Designing a minibinder against a HECT domain from Guillardia theta

The target is a HECT domain-containing protein from Guillardia theta, possibly just one domain of it. The binder is a helical minibinder of 91 residues.

Target sequence: MLSVFSPEEMQQKLWSDLQWDEIKLEKIVRPGPMWPEDKEQINWLRKEMLAMDMPQRRAFIKFVTASVCMPPEENPIIVHPQVTSRKDMEDWDRKLPTCRTCANYLYLPPYSSHLILQERLGKAIWEEHIAFD

Starting binder: SSELEREIRLARLLIRSLERRLRRHRREFRNFQQYVREYAEDDDDDDEDDEEMRQWSKQELRDHYRDMIALARQLIAERLRLIRLLRALQQ

A model of the two together, with the target as the first chain:
């Protein structure tokens, strides 16, 4: 192993970084400049993140950042609206969220319900998990 | 030397990491490019807010491309470094 951290130090860092609560999530998951303030999807996203167990949290962070470590508050996850046609509202529920992992950006469709966001986000994370690099 | 061999191993690990990141970034770029294309095809859109989103999308696409080029440049630099290390090992 060529890591600068021992296995124990690495495990402690990963565990510590994924101990988020509601206050922490408001600091590390923020709306981007094009995100409408009255849209509920970022609130649903934060609720989903609170509900995740530790393996799910690791998978989510890897999905958004391509990293095993939570980003610091100075470089948070930014949530942007996904670019989609406004005329096909039902088609938004079919789109998966996507990422720009170099910037910690999550492009989130304006899903019509929390349950749909839960299912679509879970599918996107799973597909990235099984993708071979 | 054993130090040189260690540096070669580290270089190979970094190159693999950069290759994975570049493949993922290319996929992210294609996905975003497709969404921007689909959005632009909605041509009955005279709303000022839609024009702002369209301009933001174009800037985001340029930023995606810039990130991809930076990552590719890093990969090329590390591959060149590995070649120099391998040549040094043969001497």

The target's site includes strand residues Thr98 to Arg100, Tyr105 and Tyr107; helical residues Lys62, Phe63, Thr101, Cys102, Glu128 and Phe132; and loop residues Met34 and Gln82 to Lys87. The binder meets it with its first two helices and the acidic loop between them.

Every structure and outcome here is computed, with nothing measured in a laboratory. Each design is made from, and compared with, the best so far, called the reference. All changes are to the binder.

1. In the Arg24Val variant, the predicted interaction with the target is weakened. Arg24, on helix 1, hydrogen-bonds to the backbone of target Lys62 and Phe63 and forms a salt bridge with Glu128. Valine's side chain can do neither, which may explain why the model cannot place this binder reliably.

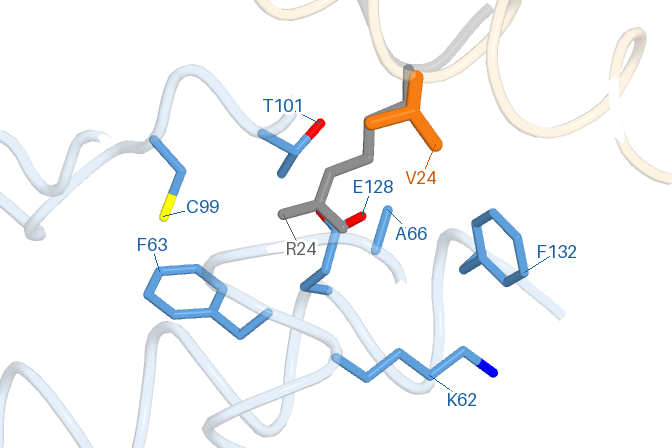
Arg24Val near target Lys62, Phe63 and Glu128, with the old side chain gray, the new one orange and the target's residues blue. Dashes in these pictures mark polar contacts in a single prediction; the text follows the consensus of the predictions, so the two can differ.

2. As modelled, Glu60Ala is a loss for binding. Glu60, on helix 2, pairs with target Arg100 and hydrogen-bonds to Tyr107. Alanine leaves no trustworthy complex, suggesting that the carboxylate helps position this helix.

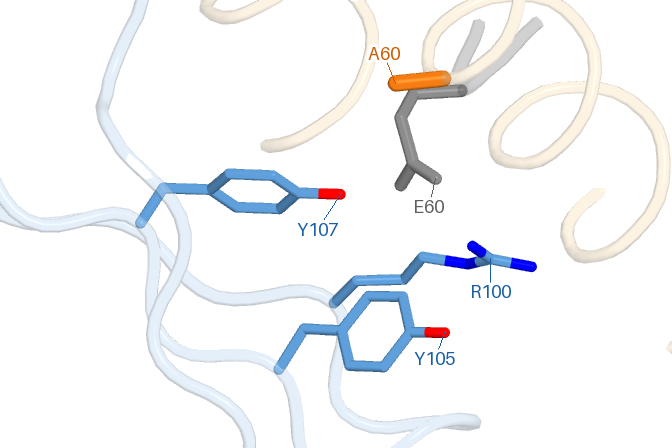
Glu60Ala beside target Arg100, Tyr105 and Tyr107.

3. The His64Phe design far outperforms the reference in the prediction. On helix 2, histidine lies against target Arg100 and hydrogen-bonds to Tyr107. Phenylalanine gives up that bond and packs against both, so a nonpolar ring seems to suit this patch better. Binder Leu71 also reaches target Cys102. This design becomes the reference.

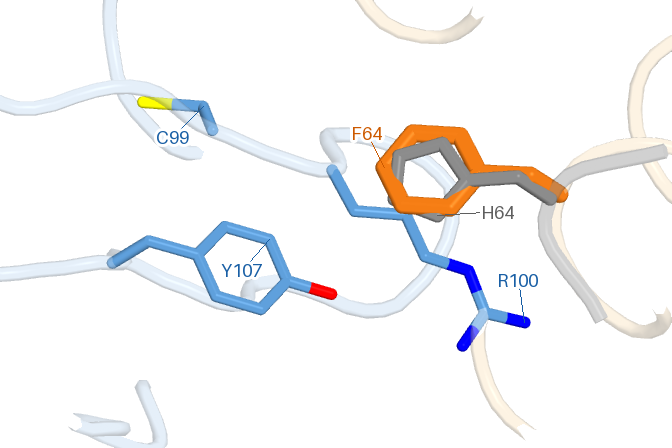
His64Phe beside target Cys99, Arg100 and Tyr107.

4. With Arg21Tyr, Glu60Phe, Asp63Glu and Phe64Ala, computed affinity is much lower than the reference's. Arg21 only grazes target Cys102, but the other three original residues all engage Arg100. No dependable pose emerges. Removing both the charge at 60 and the ring at 64 is a plausible cause, though the changes are not separated.

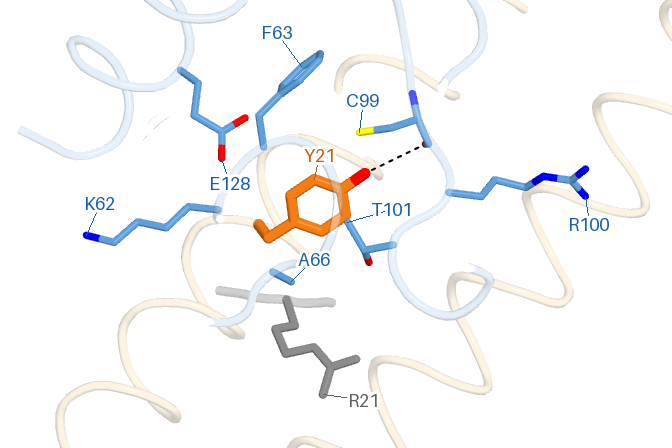
Arg21Tyr with nearby target residues, including Lys62, Phe63 and Ala66.

5. If Glu28Asn is made, binding is predicted to be poorer. Glu28, on helix 1, hydrogen-bonds to both the backbone and side chain of target Thr101. The shorter, neutral asparagine instead touches Thr98 and bonds to the Cys99 backbone, apparently an inadequate replacement in this setting.

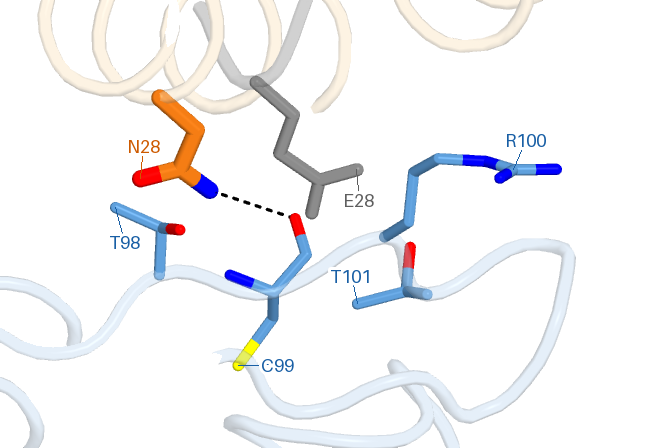
Glu28Asn beside target Thr98, Cys99 and Thr101.

6. Together, Arg9Gln and Arg24Val severely compromise predicted affinity. Position 9 has no lasting contact with either side chain. Val24 settles against target Phe132, giving up arginine's backbone bonds and its salt bridge to Glu128. Design 1 makes this the likelier source of the loss.

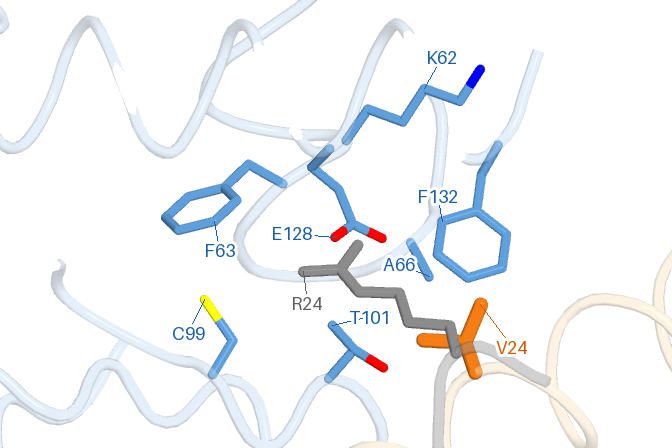
Arg24Val near target Phe63, Glu128 and Phe132.

7. In the variant with Glu28Asn, Phe32Glu, Tyr39Gln and Arg66Glu, the modelled interaction is greatly weakened. In the reference, Phe32 rests on target Val83 and Tyr107, Tyr39 also leans on Val83, and Arg66 has no regular partner. The variant cannot be placed with confidence. Replacing rings with polar groups over a hydrophobic patch may compound the loss of Glu28.

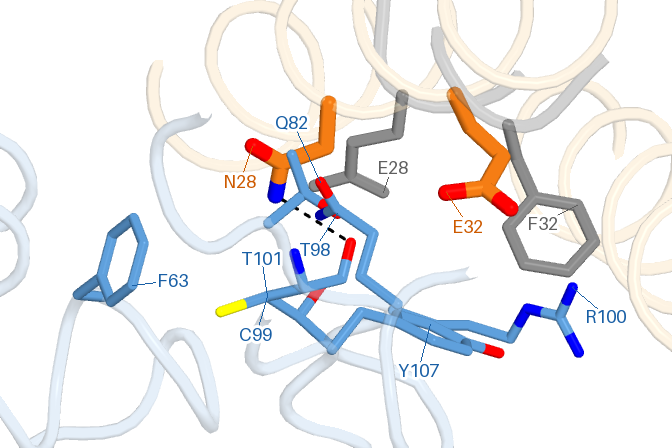
Glu28Asn and Phe32Glu near target Thr98, Thr101 and Tyr107.

8. I read Trp56Phe as a predicted loss for binding. Tryptophan, on helix 2, spans target Met34, His80 and Tyr107, whereas the smaller ring misses Tyr107. Binder Asp42, Asp47 and Asp50 also let go of target Arg86, so the cost may lie partly away from the change itself.

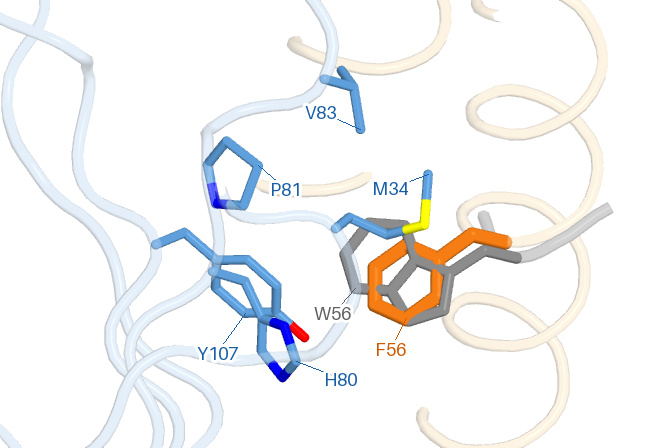
Trp56Phe beside target Met34, His80 and Tyr107.

9. The set Arg23Tyr, Phe32Tyr, Asp47Glu and Phe64Tyr falls far short of the reference in the prediction. Arg23 has no stable contact, loop residue Asp47 pairs with target Arg86, and both phenylalanines touch Tyr107. The added hydroxyls might crowd that patch, but with no credible pose and several changes, this remains a guess.

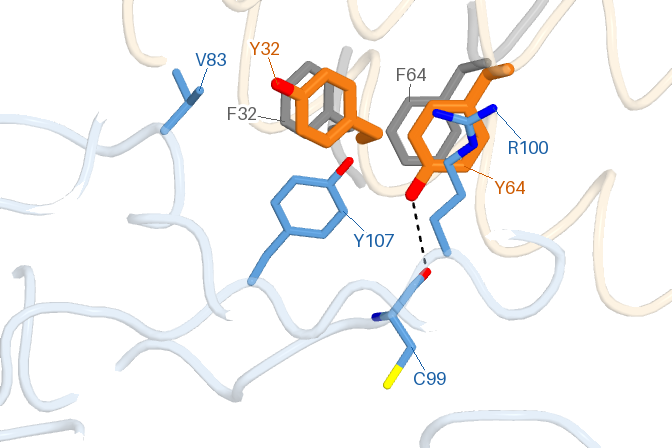
Phe64Tyr and Phe32Tyr near target Val83, Arg100 and Tyr107.

10. With Ser17Asp, Arg20Tyr, Asp43Thr and Ser57Ala, affinity is predicted to be higher. Arg20 merely brushes target Asp133, while tyrosine lays its ring against Lys62 and Ala66. Neighboring binder Arg21 gains backbone bonds to target Thr65 and Ala66. Position 17 stays out of contact, 57 still just skims target Val83, and 43 loses its salt bridge to Lys87. A firmer grip around position 20 is the likely benefit, though no change is isolated. All four are carried into the new reference.

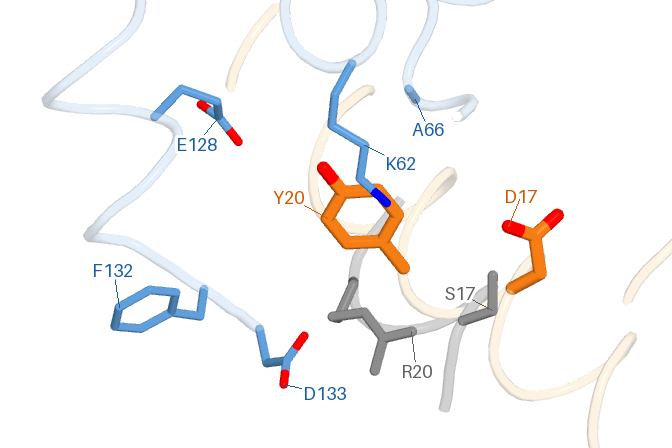
Arg20Tyr and Ser17Asp near target Lys62, Ala66 and Asp133.

11. If Glu28Gln and Phe32Trp are made, binding is expected to be much poorer. Trp32 keeps the packing on target Val83 and Tyr107 and adds a hydrogen bond to Thr98. Gln28 touches Thr98 but loses the bonds to Thr101, and binder Tyr20 and Arg21 lose part of their hold. Glutamine matches glutamate in length, so the missing charge may matter, as may tryptophan's bulk.

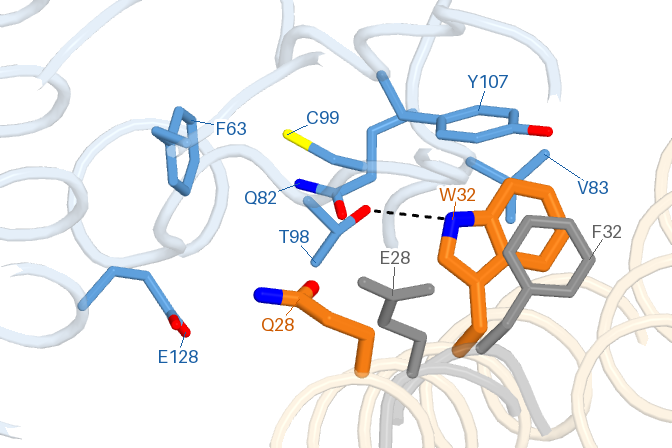
Glu28Gln and Phe32Trp near target Val83, Thr98 and Tyr107.

12. The pair Tyr35His and Trp56Phe boosts predicted affinity. His35, on helix 1, touches target Gln82 just as tyrosine does. Phe56 keeps Met34 and His80 but gives up Val83 and Tyr107, while binder Glu28 and Asp63 gain packing on target Arg100. These contacts do not clearly explain the improvement. Trp56Phe alone fares worse in design 8, so its effect may depend on His35 or on the changes from design 10. This design becomes the reference.

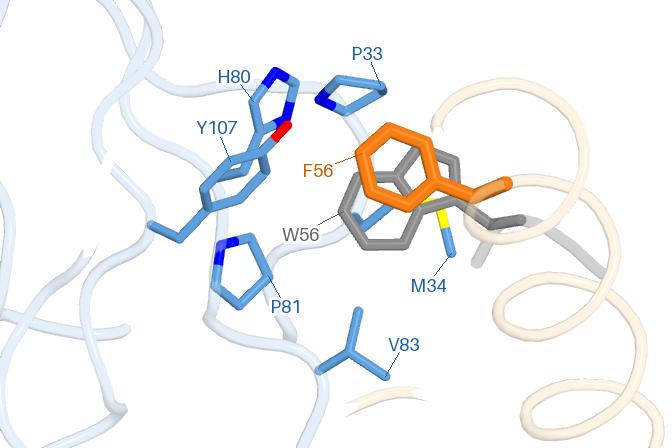
Trp56Phe beside target Met34, His80, Val83 and Tyr107.

13. In the Arg21Ile variant, the computed interaction is weakened. Arginine reaches from helix 1 to the backbone of target Thr65 and Ala66. Isoleucine has no side-chain hydrogen-bond donor and scarcely reaches Ala66, which probably accounts for the drop.

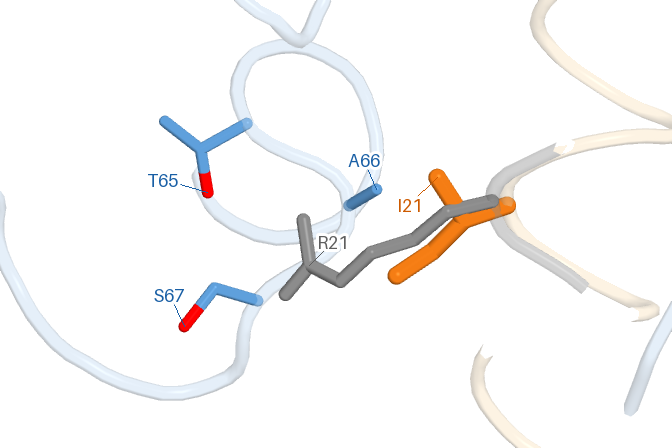
Arg21Ile beside target Thr65, Ala66 and Ser67.

14. Taken together, Tyr20Ala, Glu28Asp, Phe32Ile and Asp49Glu are a large predicted loss for binding. Asp49 has no consistent contact, but the other changes shrink side chains that meet target Lys62, Ala66 and Phe132 (position 20), Thr101 (28), and Val83 and Tyr107 (32). The model finds no convincing arrangement, perhaps because helix 1 loses several supports at once.

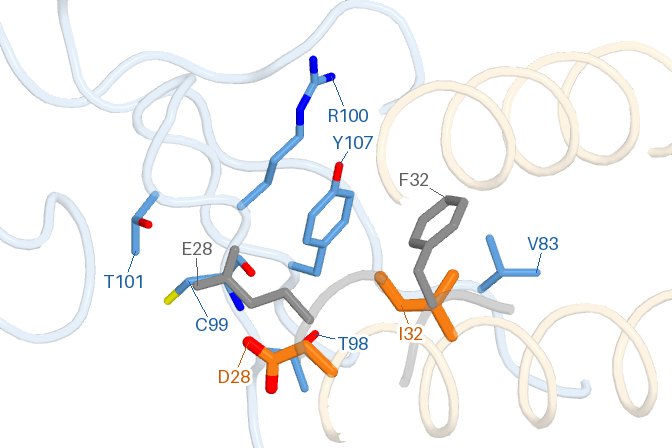
Glu28Asp and Phe32Ile near target Val83, Thr101 and Tyr107.

15. The Glu28Met design trails the reference by a wide margin in the prediction. Methionine touches target Thr98 but loses the packing on Cys99, Arg100 and Thr101, along with the hydrogen bonds. Length alone appears insufficient: a backbone amide and a threonine hydroxyl call for a good hydrogen-bond acceptor.

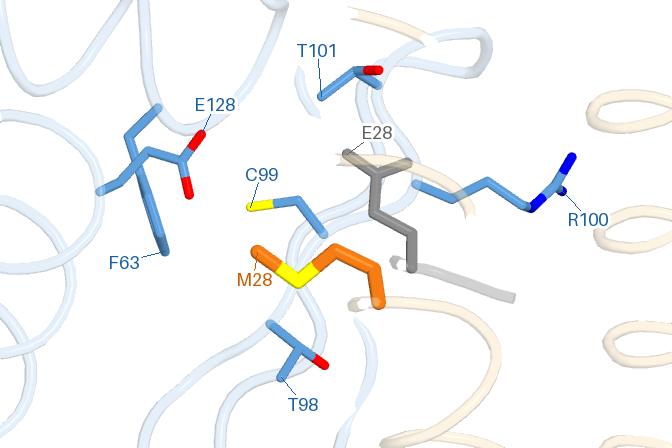
Glu28Met beside target Thr98, Cys99, Arg100 and Thr101.

16. With Glu52Gln, Met53Ser, Phe56Ser and Asp63Thr, modelled affinity is much lower. The original residues at 52, 53 and 56 cluster on target Met34, and none of their replacements keeps a steady contact. Thr63 loses the salt bridge to target Arg100, and binder Phe32 comes off Val83 and Tyr107. Small polar serines probably cannot supply the hydrophobic surface that seats helix 2.

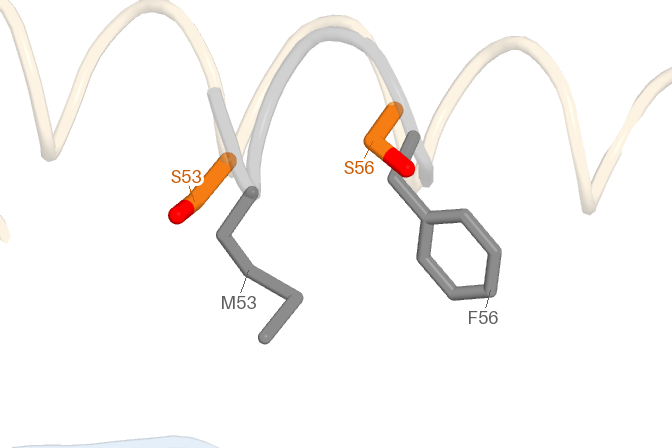
Phe56Ser and Met53Ser, with the old binder laid onto the new pose and no target residue close enough to be drawn.

17. If Arg24Val, Glu28Asn, His35Asn and Asp49Glu are made, binding is predicted to be comparable. Val24 again trades arginine's polar contacts for target Phe132, and Asn28 trades Thr101 for Cys99. However, Asn35 now hydrogen-bonds to target Gln82 and Lys95, and Glu49 gains a salt bridge to Arg86. These additions may offset two changes that each hurt alone in earlier backgrounds. The reference stays as it is.

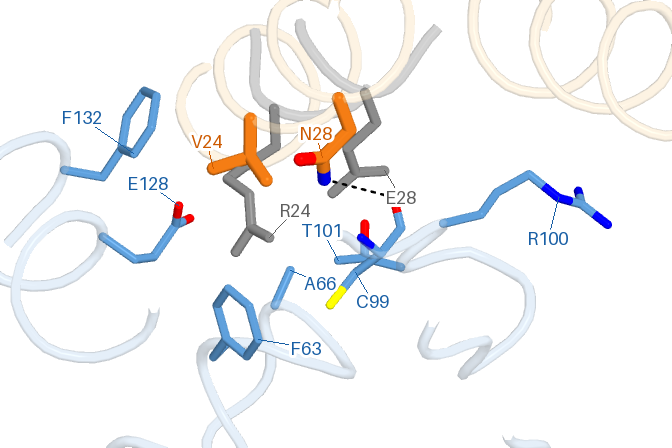
Arg24Val and Glu28Asn near target Cys99, Thr101, Glu128 and Phe132.

18. Combined, Glu28Ser, Phe56Tyr, Glu60Asn and Phe64Leu sharply reduce predicted affinity. Ser28 bonds to the backbone of target Cys99 instead of Thr101, and Tyr56 keeps Met34 while hydrogen-bonding to His80. Asn60 touches Tyr107 but loses the Arg100 salt bridge, and Leu64 keeps Arg100 but misses Tyr107. The losses at 28, 60 and 64 probably add up, though their shares are unknown.

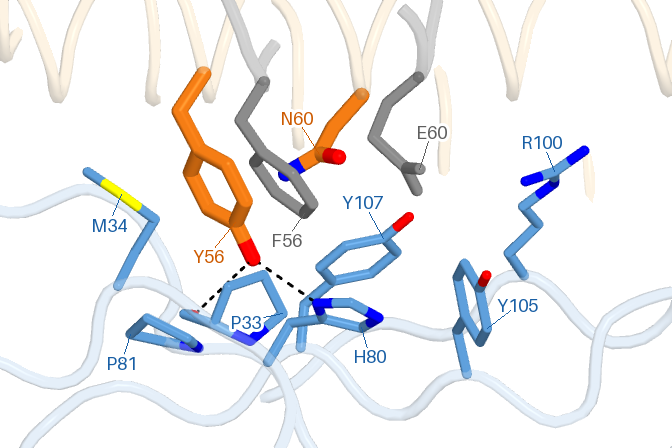
Phe56Tyr and Glu60Asn near target Met34, His80, Arg100 and Tyr107.

The best overall is design 12, which carries Ser17Asp, Arg20Tyr, Tyr35His, Asp43Thr, Trp56Phe, Ser57Ala and His64Phe. It is predicted to bind far better than the starting design, with a confidently modelled interface.

Final binder: SSELEREIRLARLLIRDLEYRLRRHRREFRNFQQHVREYAEDTDDDDEDDEEMRQFAKQELRDFYRDMIALARQLIAERLRLIRLLRALQQ

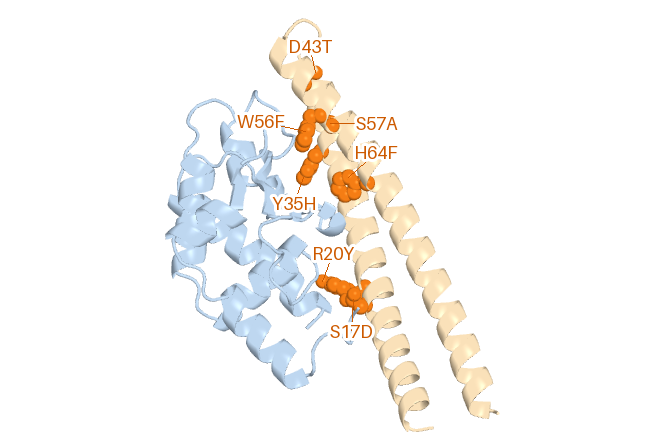
The whole final complex, with the target pale blue, the binder pale orange and the side chains that differ from the start as orange spheres.

On helix 2, the predictions favor a nonpolar ring beside acidic side chains at target Arg100 and Tyr107. Phe64 is the clearest single gain, with Glu60 supplying a salt bridge and hydrogen bond, and Asp63 and Asp67 also pairing with Arg100. Target Met34 and His80 appear to want hydrophobic cover from Met53 and a ring at 56, where the better size depends on context.

On helix 1, the predictions favor long polar side chains that reach the target's backbone: Arg21 at Thr65 and Ala66, Arg24 at Lys62 and Phe63 (with a salt bridge to Glu128), and Glu28 at Thr101. They also favor Phe32 over target Val83 and Tyr107, and Tyr20 against Lys62 and Ala66, although neither is tested alone.

The changes to avoid are those that remove the charge at 60, put aliphatic side chains at 21, 24 or 28, shorten Glu28, or strip the hydrophobic contacts at 32, 53, 56 and 64. New polar contacts from 35 and 49 may make up for losses at 24 and 28, but that combination only draws level in the prediction.